User: The target is a phosphoribosyltransferase from Enterobacterales. The site runs along a strand near its C-terminus and takes in neighbouring helices and loops.

Target sequence: MMDLKDHNNQNHKKAIQTFSSLIIDELEHYIIGKKENKKDFTSVPFEVCVVPSHEEGKVSSALQTIAQKICGHYENGKVSQSLQRKTTVPSAHKDNGDRSVANHMATISVVSDVKNKVILLIDDVTTTGGSMIACVNLLKSKGARTVLPLALLETANYEE

Starting minibinder: MAKKKKRTAYLFIFAPIDDEDPIEPPDPERYPDVEPPDPEAERKMDEIARRMEALGYRYYSIRVEREFN

This is the structural model for those sequences.
Amino acid sequence: MMDLKDHNNQNHKKAIQTFSSLIIDELEHYIIGKKENKKDFTSVPFEVCVVPSHEEGKVSSALQTIAQKICGHYENGKVSQSLQRKTTVPSAHKDNGDRSVANHMATISVVSDVKNKVILLIDDVTTTGGSMIACVNLLKSKGARTVLPLALLETANYEE
Amino acid sequence: MAKKKKRTAYLFIFAPIDDEDPIEPPDPERYPDVEPPDPEAERKMDEIARRMEALGYRYYSIRVEREFN
């Protein structure tokens, strides 16, 4: 059972904290820009966007909470509602394993101004297929300055 | 028989190193190689990584284990 997806699990809160801490620790080391314009990633304004669910209008509350924790830690970070799933991806595509980037691009819209924005894009692996790539393409097509995708996965390991 | 259930958190990162405004990750040697998750998840991530690398992103991952109660 993936703790990140089970809202009624005490470990759900621990999973959110674990991923938030991992992402924050990693962001401390990132450099954005070229040559004499290199800066710490966290020293420039950035937006945190969540890859929407395959279902129309749905976004993972766990990923949104992680986004909020990142932006609570960094004054330059701002949670953004820039991506919305407008049409549910058909279940027949799931059955065939169809995770075509084109299908996701056709069903997700960029619904806010992303021109020249630095975007941290968060997804979870269990639903990503091509949806993360589609979101990167959509954001860049609408003028985003640069996009940093992160995909999250949690697994359970059992010892017999 | 041990009740040692562990959760492994993976963070998969795609740094846009070939962008006009690149984001450079830290030195990849700071992070040891990570054992892949289950084979289906591994195949899924390998396919995504291959596509992203063709677009000029550098792929790497971070792994942390925790016990769950």
């Amino acid at each position: 059972m993936m703790d990140l997806k089970d809202h009624n699990n005490q470990n759900h809160k621990k999973a959110i904290q674990t991923f938030s801490s991992l992402i924050i620790d990693e962001l401390e080391h990132y450099i954005i820009g070229k040559k004499e314009n290199k800066k710490d990633f966290t020293s420039v304004p950035f937006e945190v966007c969540v890859v929407p669910s395959h279902e129309e209008g749905k976004v993972s509350s766990a990923l949104q909470t992680i986004a909020q924790k990142i932006c609570g830690h960094y004054e330059n970070g701002k949670v953004s509602q820039s991506l919305q799933r407008k049409t549910t991806v058909p279940s027949a595509h799931k059955d065939n394993g169809d995770r075509s980037v084109a299908n996701h691009m056709a069903t997700i819209s960029v619904v806010s101004d992303v021109k020249n924005k630095v975007i941290l894009l968060i997804d979870d692996v269990t639903t990503t297929g091509g949806s993360m790539i589609a979101c990167v393409n959509l954001l860049k097509s609408k003028g985003a300055r640069t996009v940093l995708p992160l995909a999250l996965l949690e697994t359970a390991n059992y010892e017999e | 028989m041990a009740k040692k259930k562990k959760r492994t958190a993976y963070l998969f990162i795609f740094a846009p190193i070939d962008d006009e405004d690149p984001i450079e990750p830290p030195d990849p040697e700071r992070y040891p190689d990570v054992e892949p998750p289950d084979p289906e998840a591994e195949r899924k991530m390998d396919e995504i990584a291959r596509r992203m690398e063709a677009l000029g992103y550098r792929y790497y991952s971070i792994r942390v284990e925790r016990e769950f109660n």

What are the comparisons based on?

Advisor: Every structure and binding outcome here is computed, and none is measured. Each candidate is compared with the current lead, initially the starting design.

User: Would a candidate with Lys4Tyr and Glu24Met beat the starting design?

Advisor: Probably not; they'd be even. Met24 keeps the binder loop's backbone hydrogen bond to target Ile31 but loses the salt bridge to target Lys38. Tyr4 adds a backbone bond to target Glu159. Neither mutation is kept.

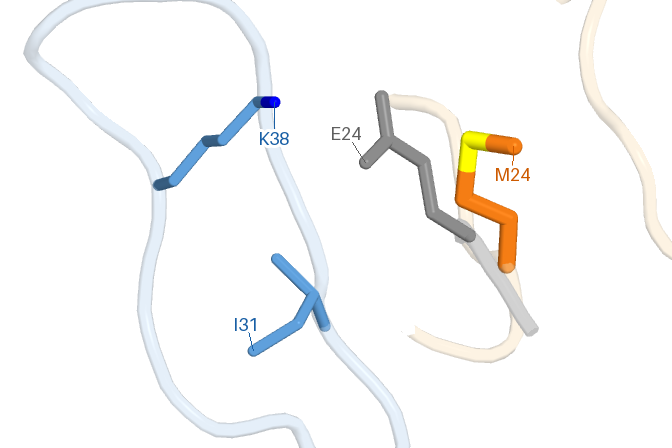
Glu24Met, with the old side chain gray, the new one orange, and target Ile31 and Lys38 blue. These views use one predicted model apiece and draw its polar contacts as dashes; the text follows the consensus of the predictions, so the two can differ.

User: Suppose Tyr60Gln and Phe68Ile are present. Is the binder poorer?

Advisor: No, it is predicted to be better, and becomes the current lead. On the second strand, Gln60 gives up tyrosine's hydrogen bonds to target Glu26 and Tyr30. Ile68 rests on target Asn11 as phenylalanine does, and binder Ile48 gains contact with target Val125. These contacts don't clearly explain the gain.

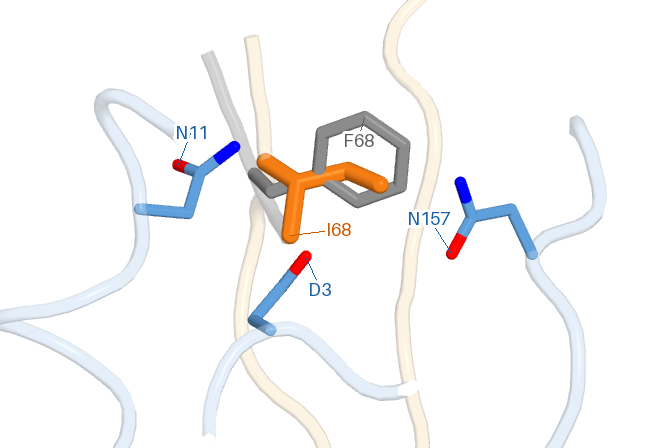
Phe68Ile beside target Asp3, Asn11 and Asn157.

User: With only Leu55Met and Ile68Ala changed, does binding remain the same?

Advisor: Yes, in the prediction, so the lead stands. Met55 brings the binder's helix into fuller contact with target Ile133, while the short Ala68 only grazes target Asn11. The effects may cancel.

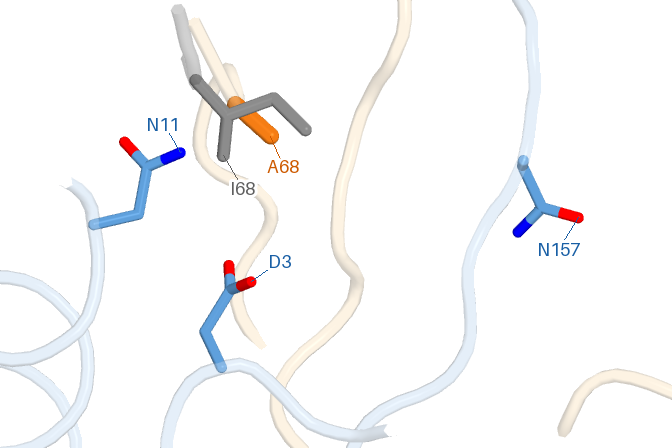
Ile68Ala near target Asp3, Asn11 and Asn157.

User: What happens with Lys5Arg and Glu24Gln?

Advisor: Binding probably stays level, and neither is kept. Arg5 leans more fully on target Tyr158. Gln24 loses the salt bridge to target Lys38 but retains its backbone bond, suggesting that the charge is dispensable.

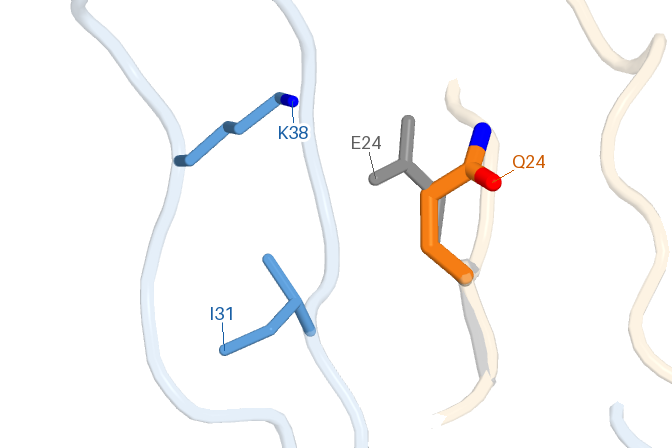
Glu24Gln beside target Ile31 and Lys38.

User: Are Glu24Val and Pro25Ile likely to strengthen binding?

Advisor: No, they probably weaken it. Val24 keeps the backbone bond without the salt bridge, and Ile25 takes over proline's contact with target Tyr30. Contacts explain little here; losing proline's rigidity or adding branched side chains may unsettle the loop.

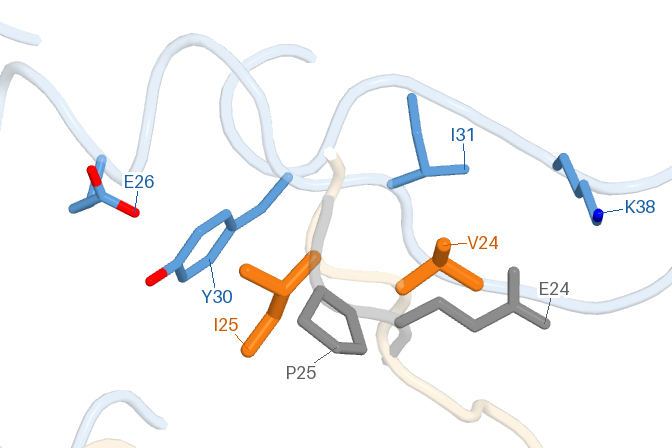
Glu24Val and Pro25Ile with target Glu26, Tyr30, Ile31 and Lys38.

User: Would a candidate with Ile23Tyr and Asp38Trp beat the current lead?

Advisor: Probably not; it would fall far short. The binder's loop residue Ile23 nestles among target Tyr30, Ile32, Phe41, Thr146 and Leu148. Tyrosine finds no stable contact, perhaps being too large for this mostly nonpolar pocket, and binder Asp19 loses its salt bridge to target Lys140. Binder position 38 shifts from target Thr155 to Ala156 and may share the blame.

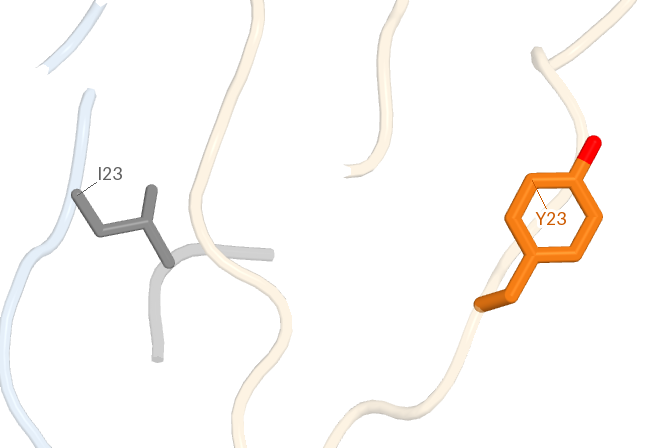
Ile23Tyr, with the old binder laid onto the new pose.

User: Suppose the binder has Leu11Phe and Pro22Ser. Is it poorer?

Advisor: Yes, far poorer in the prediction. On the first strand, Phe11 keeps leucine's contacts with target Leu22, Ile23, Leu150 and Leu152 and also reaches target Glu26. Ser22 loses proline's packing on target Gly33 and Lys34, and the backbone bond to that glycine. Crowding and a looser loop could both contribute.

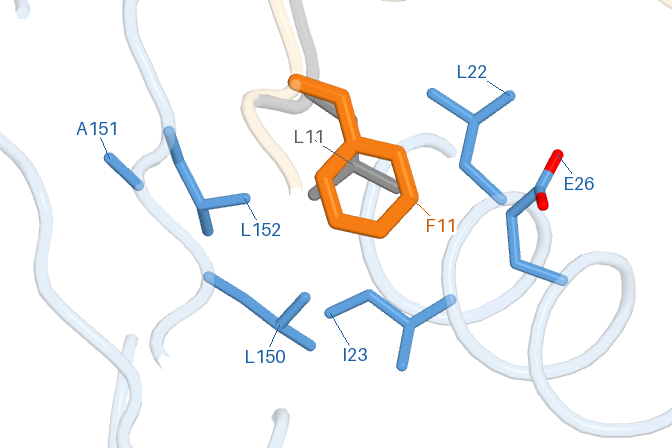
Leu11Phe among target Leu22, Ile23, Glu26, Leu150 and Leu152.

User: If Tyr10Ile and Phe14Met are the only differences, is binding unchanged?

Advisor: Yes, it is expected to be, so the lead stands. Both residues keep their backbone bonds to the target strand, at Leu153 and Pro149 respectively. Methionine covers target Met132 and Pro149 as phenylalanine does, so a ring seems unnecessary.

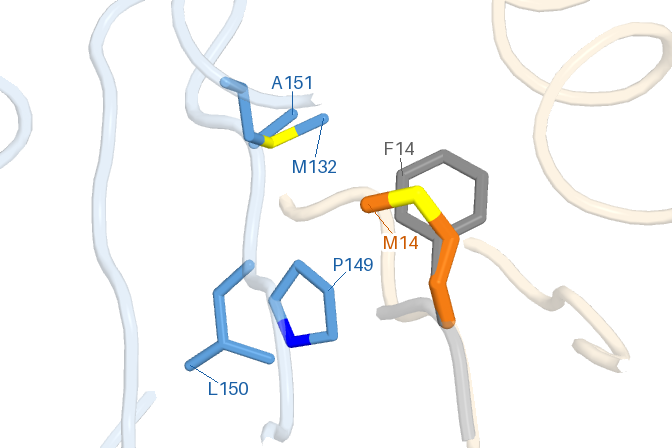
Phe14Met beside target Met132, Pro149, Leu150 and Ala151.

User: What happens with Leu11Tyr and Arg30Tyr?

Advisor: Binding probably deteriorates sharply. Tyr11 hydrogen-bonds to target Glu26 but loses target Ile23 and Leu152, plausibly a poor exchange for nonpolar burial. The binder's new Tyr30 still holds target His29 but lacks arginine's salt bridge to target Glu26.

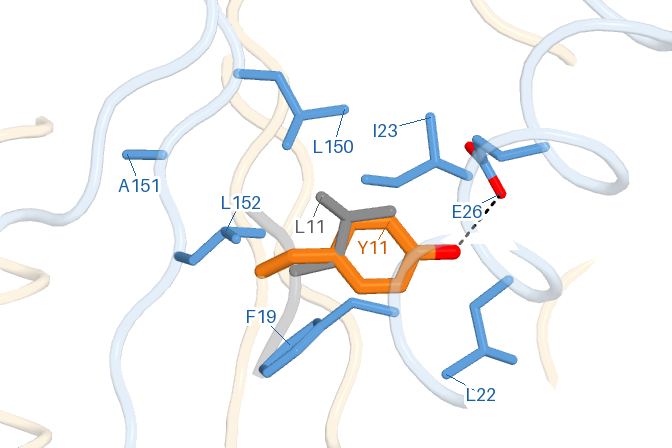
Leu11Tyr among target Leu22, Ile23, Glu26, Leu150 and Leu152.

User: Are Glu24Tyr and Glu65Lys likely to strengthen binding?

Advisor: No, they are probably neutral, and neither is kept. Tyr24 lies against target Lys38 in place of the salt bridge, with its backbone bond intact. Binder position 65 goes from no lasting contact to merely brushing target Leu22.

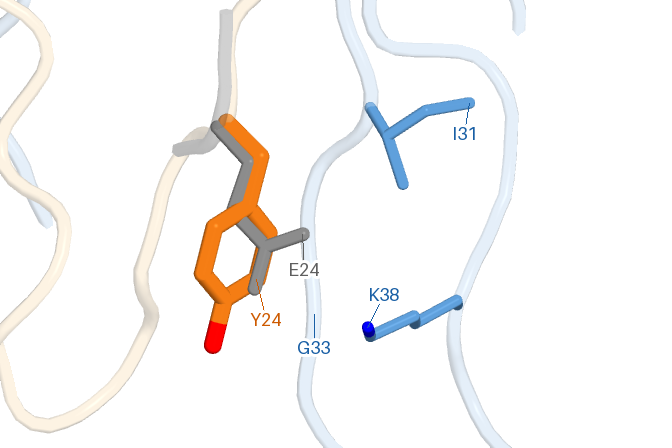
Glu24Tyr near target Ile31, Gly33 and Lys38.

User: Would Leu55Arg with Glu67Asp beat the current lead?

Advisor: Probably not; they'd be even. Arg55 engages target Ile133 more than leucine does, but binder Ile48 loses target Val125. Neither acid at binder position 67 holds a steady contact.

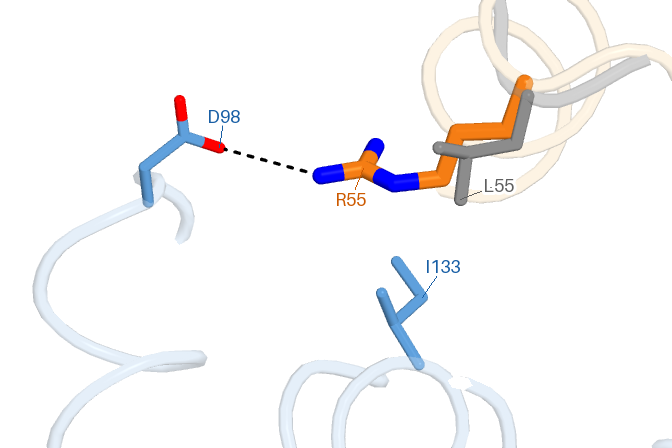
Leu55Arg near target Asp98 and Ile133.

User: Suppose Leu11Tyr comes with Phe12Trp. Is the binder poorer?

Advisor: Yes, it is predicted to be. Trp12 preserves the contacts with target Ala151 and Leu153, whereas Tyr11 loses target Ile23 and Leu150. The setbacks with rings at binder position 11 suggest that leucine fits better, though none isolates that mutation.

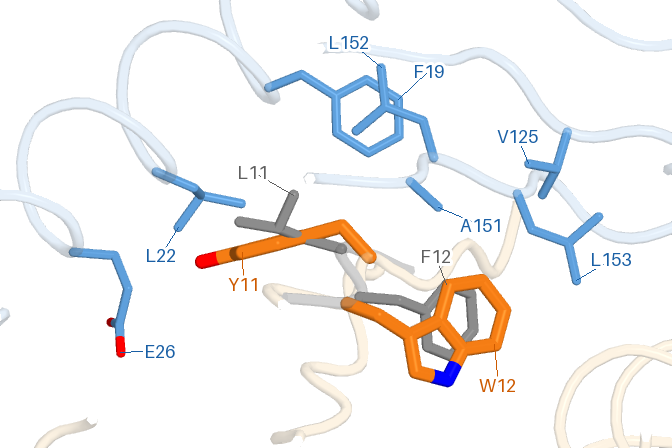
Leu11Tyr and Phe12Trp with target Leu22, Ala151, Leu152 and Leu153.

User: With only Lys3Tyr and Ile23Lys changed, does binding remain the same?

Advisor: No, predicted binding decreases. Tyr3 gains contact with target Tyr158 and Glu160, but Lys23 abandons the pocket that isoleucine fills, presumably because burying a charge is costly. The salt bridge from binder Asp19 to target Lys140 again disappears.

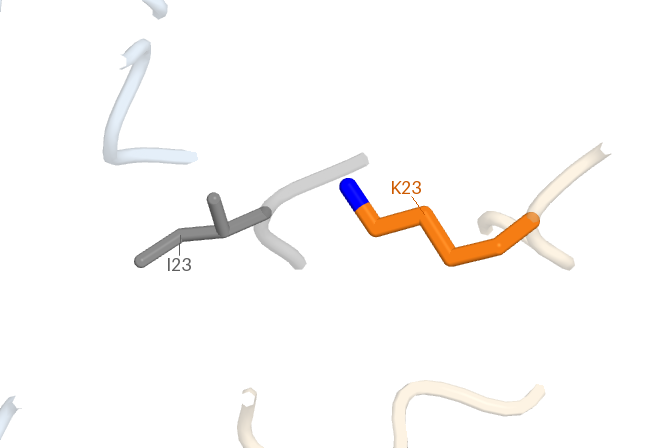
Ile23Lys, with the old binder overlaid on the new pose.

User: What happens with Glu24Lys and Asn69Tyr?

Advisor: Binding probably stays level, and the lead stands. Lys24 puts a like charge near target Lys38 yet keeps the backbone bond to target Ile31, which seems to matter more. At the binder's tail, Tyr69 settles against target Gln10.

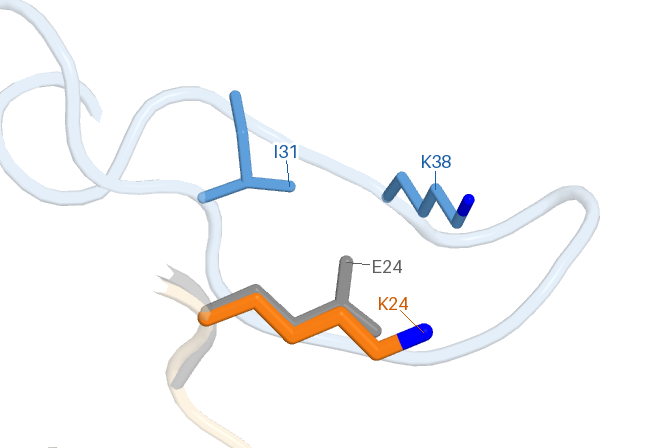
Glu24Lys beside target Ile31 and Lys38.

User: Are Arg30Met and Arg66Leu likely to strengthen binding?

Advisor: No, they are probably neutral, and neither is kept. Met30 stays against target His29 without arginine's polar bonds. On the second strand, Leu66 trades salt bridges to target Asp3 and Glu154 for added packing on target Thr18 and Glu154, which may compensate.

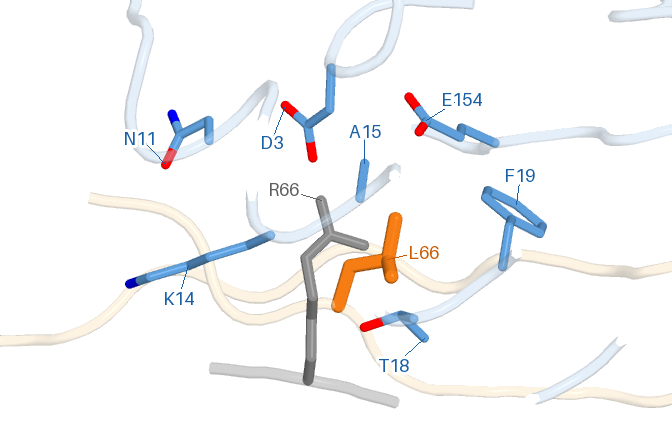
Arg66Leu among target Asp3, Ala15, Thr18 and Glu154.

User: Would a candidate with Phe12Leu and Arg66Tyr beat the current lead?

Advisor: Most likely, yes, and it takes over as lead. Tyr66 replaces the salt bridges with hydrogen bonds to target Asp3 and Glu154, and lies against target Lys14, Ala15 and Thr18. Leu12 keeps the backbone bond to target Ala151 but loses target Leu153. Tyrosine's combination of ring and hydroxyl may explain the gain, though the two mutations aren't separated.

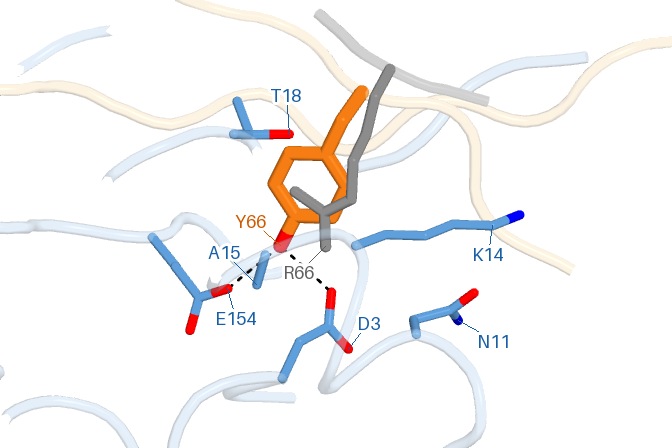
Arg66Tyr among target Asp3, Lys14, Ala15, Thr18 and Glu154.

User: Suppose Lys5Asn and Ile13Ser are added. Is the binder poorer?

Advisor: Yes, in the prediction, so both are dropped. On the first strand, Ile13 covers target Glu26, Tyr30 and Leu150, whereas serine offers only a hydrogen bond to that tyrosine. Asn5 loses lysine's contact with target Tyr158. Lost packing at either position could be responsible.

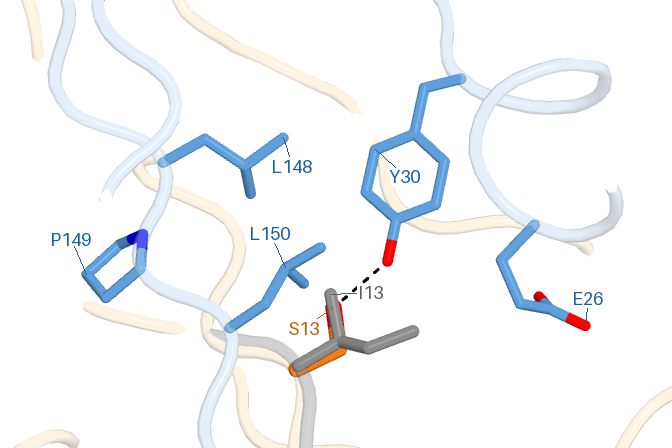
Ile13Ser near target Glu26, Tyr30 and Leu150.

User: Which design comes out best?

Advisor: The one carrying Phe12Leu, Tyr60Gln, Arg66Tyr and Phe68Ile. It is predicted to bind far better than the start, with a confidently modelled interface.

Its sequence: MAKKKKRTAYLLIFAPIDDEDPIEPPDPERYPDVEPPDPEAERKMDEIARRMEALGYRYQSIRVEYEIN

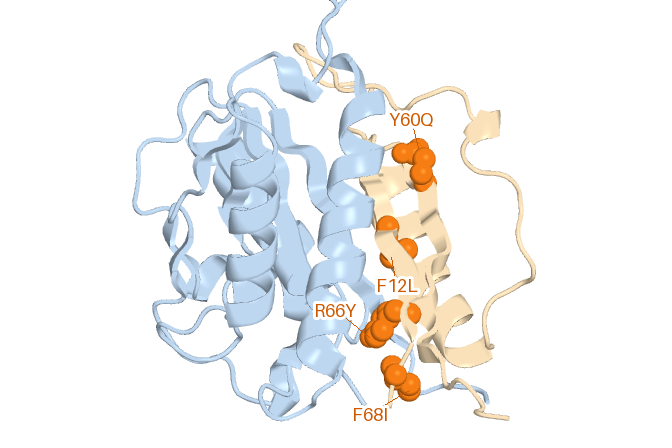
The final complex, with the target pale blue, the binder pale orange and the mutated side chains as orange spheres.

User: What does this target want from a binder?

Advisor: The predictions favor a strand whose backbone pairs with the target between Pro149 and Thr155, carrying aliphatic Leu11 and Ile13 and nonpolar side chains at 12 and 14. In the binder loop that follows, they favor Ile23 in the pocket by target Phe41, prolines at 22 and 25, and Asp19 facing target Lys140. At binder position 66, they favor tyrosine, which can both pack and hydrogen-bond, alongside Leu12, Gln60 and Ile68. Binder positions 24 and 55 appear fairly tolerant.

They disfavor rings at binder position 11, tyrosine or lysine at 23, serine at 13 and replacing those prolines. Because the mutations come in pairs, each single-position preference remains an inference.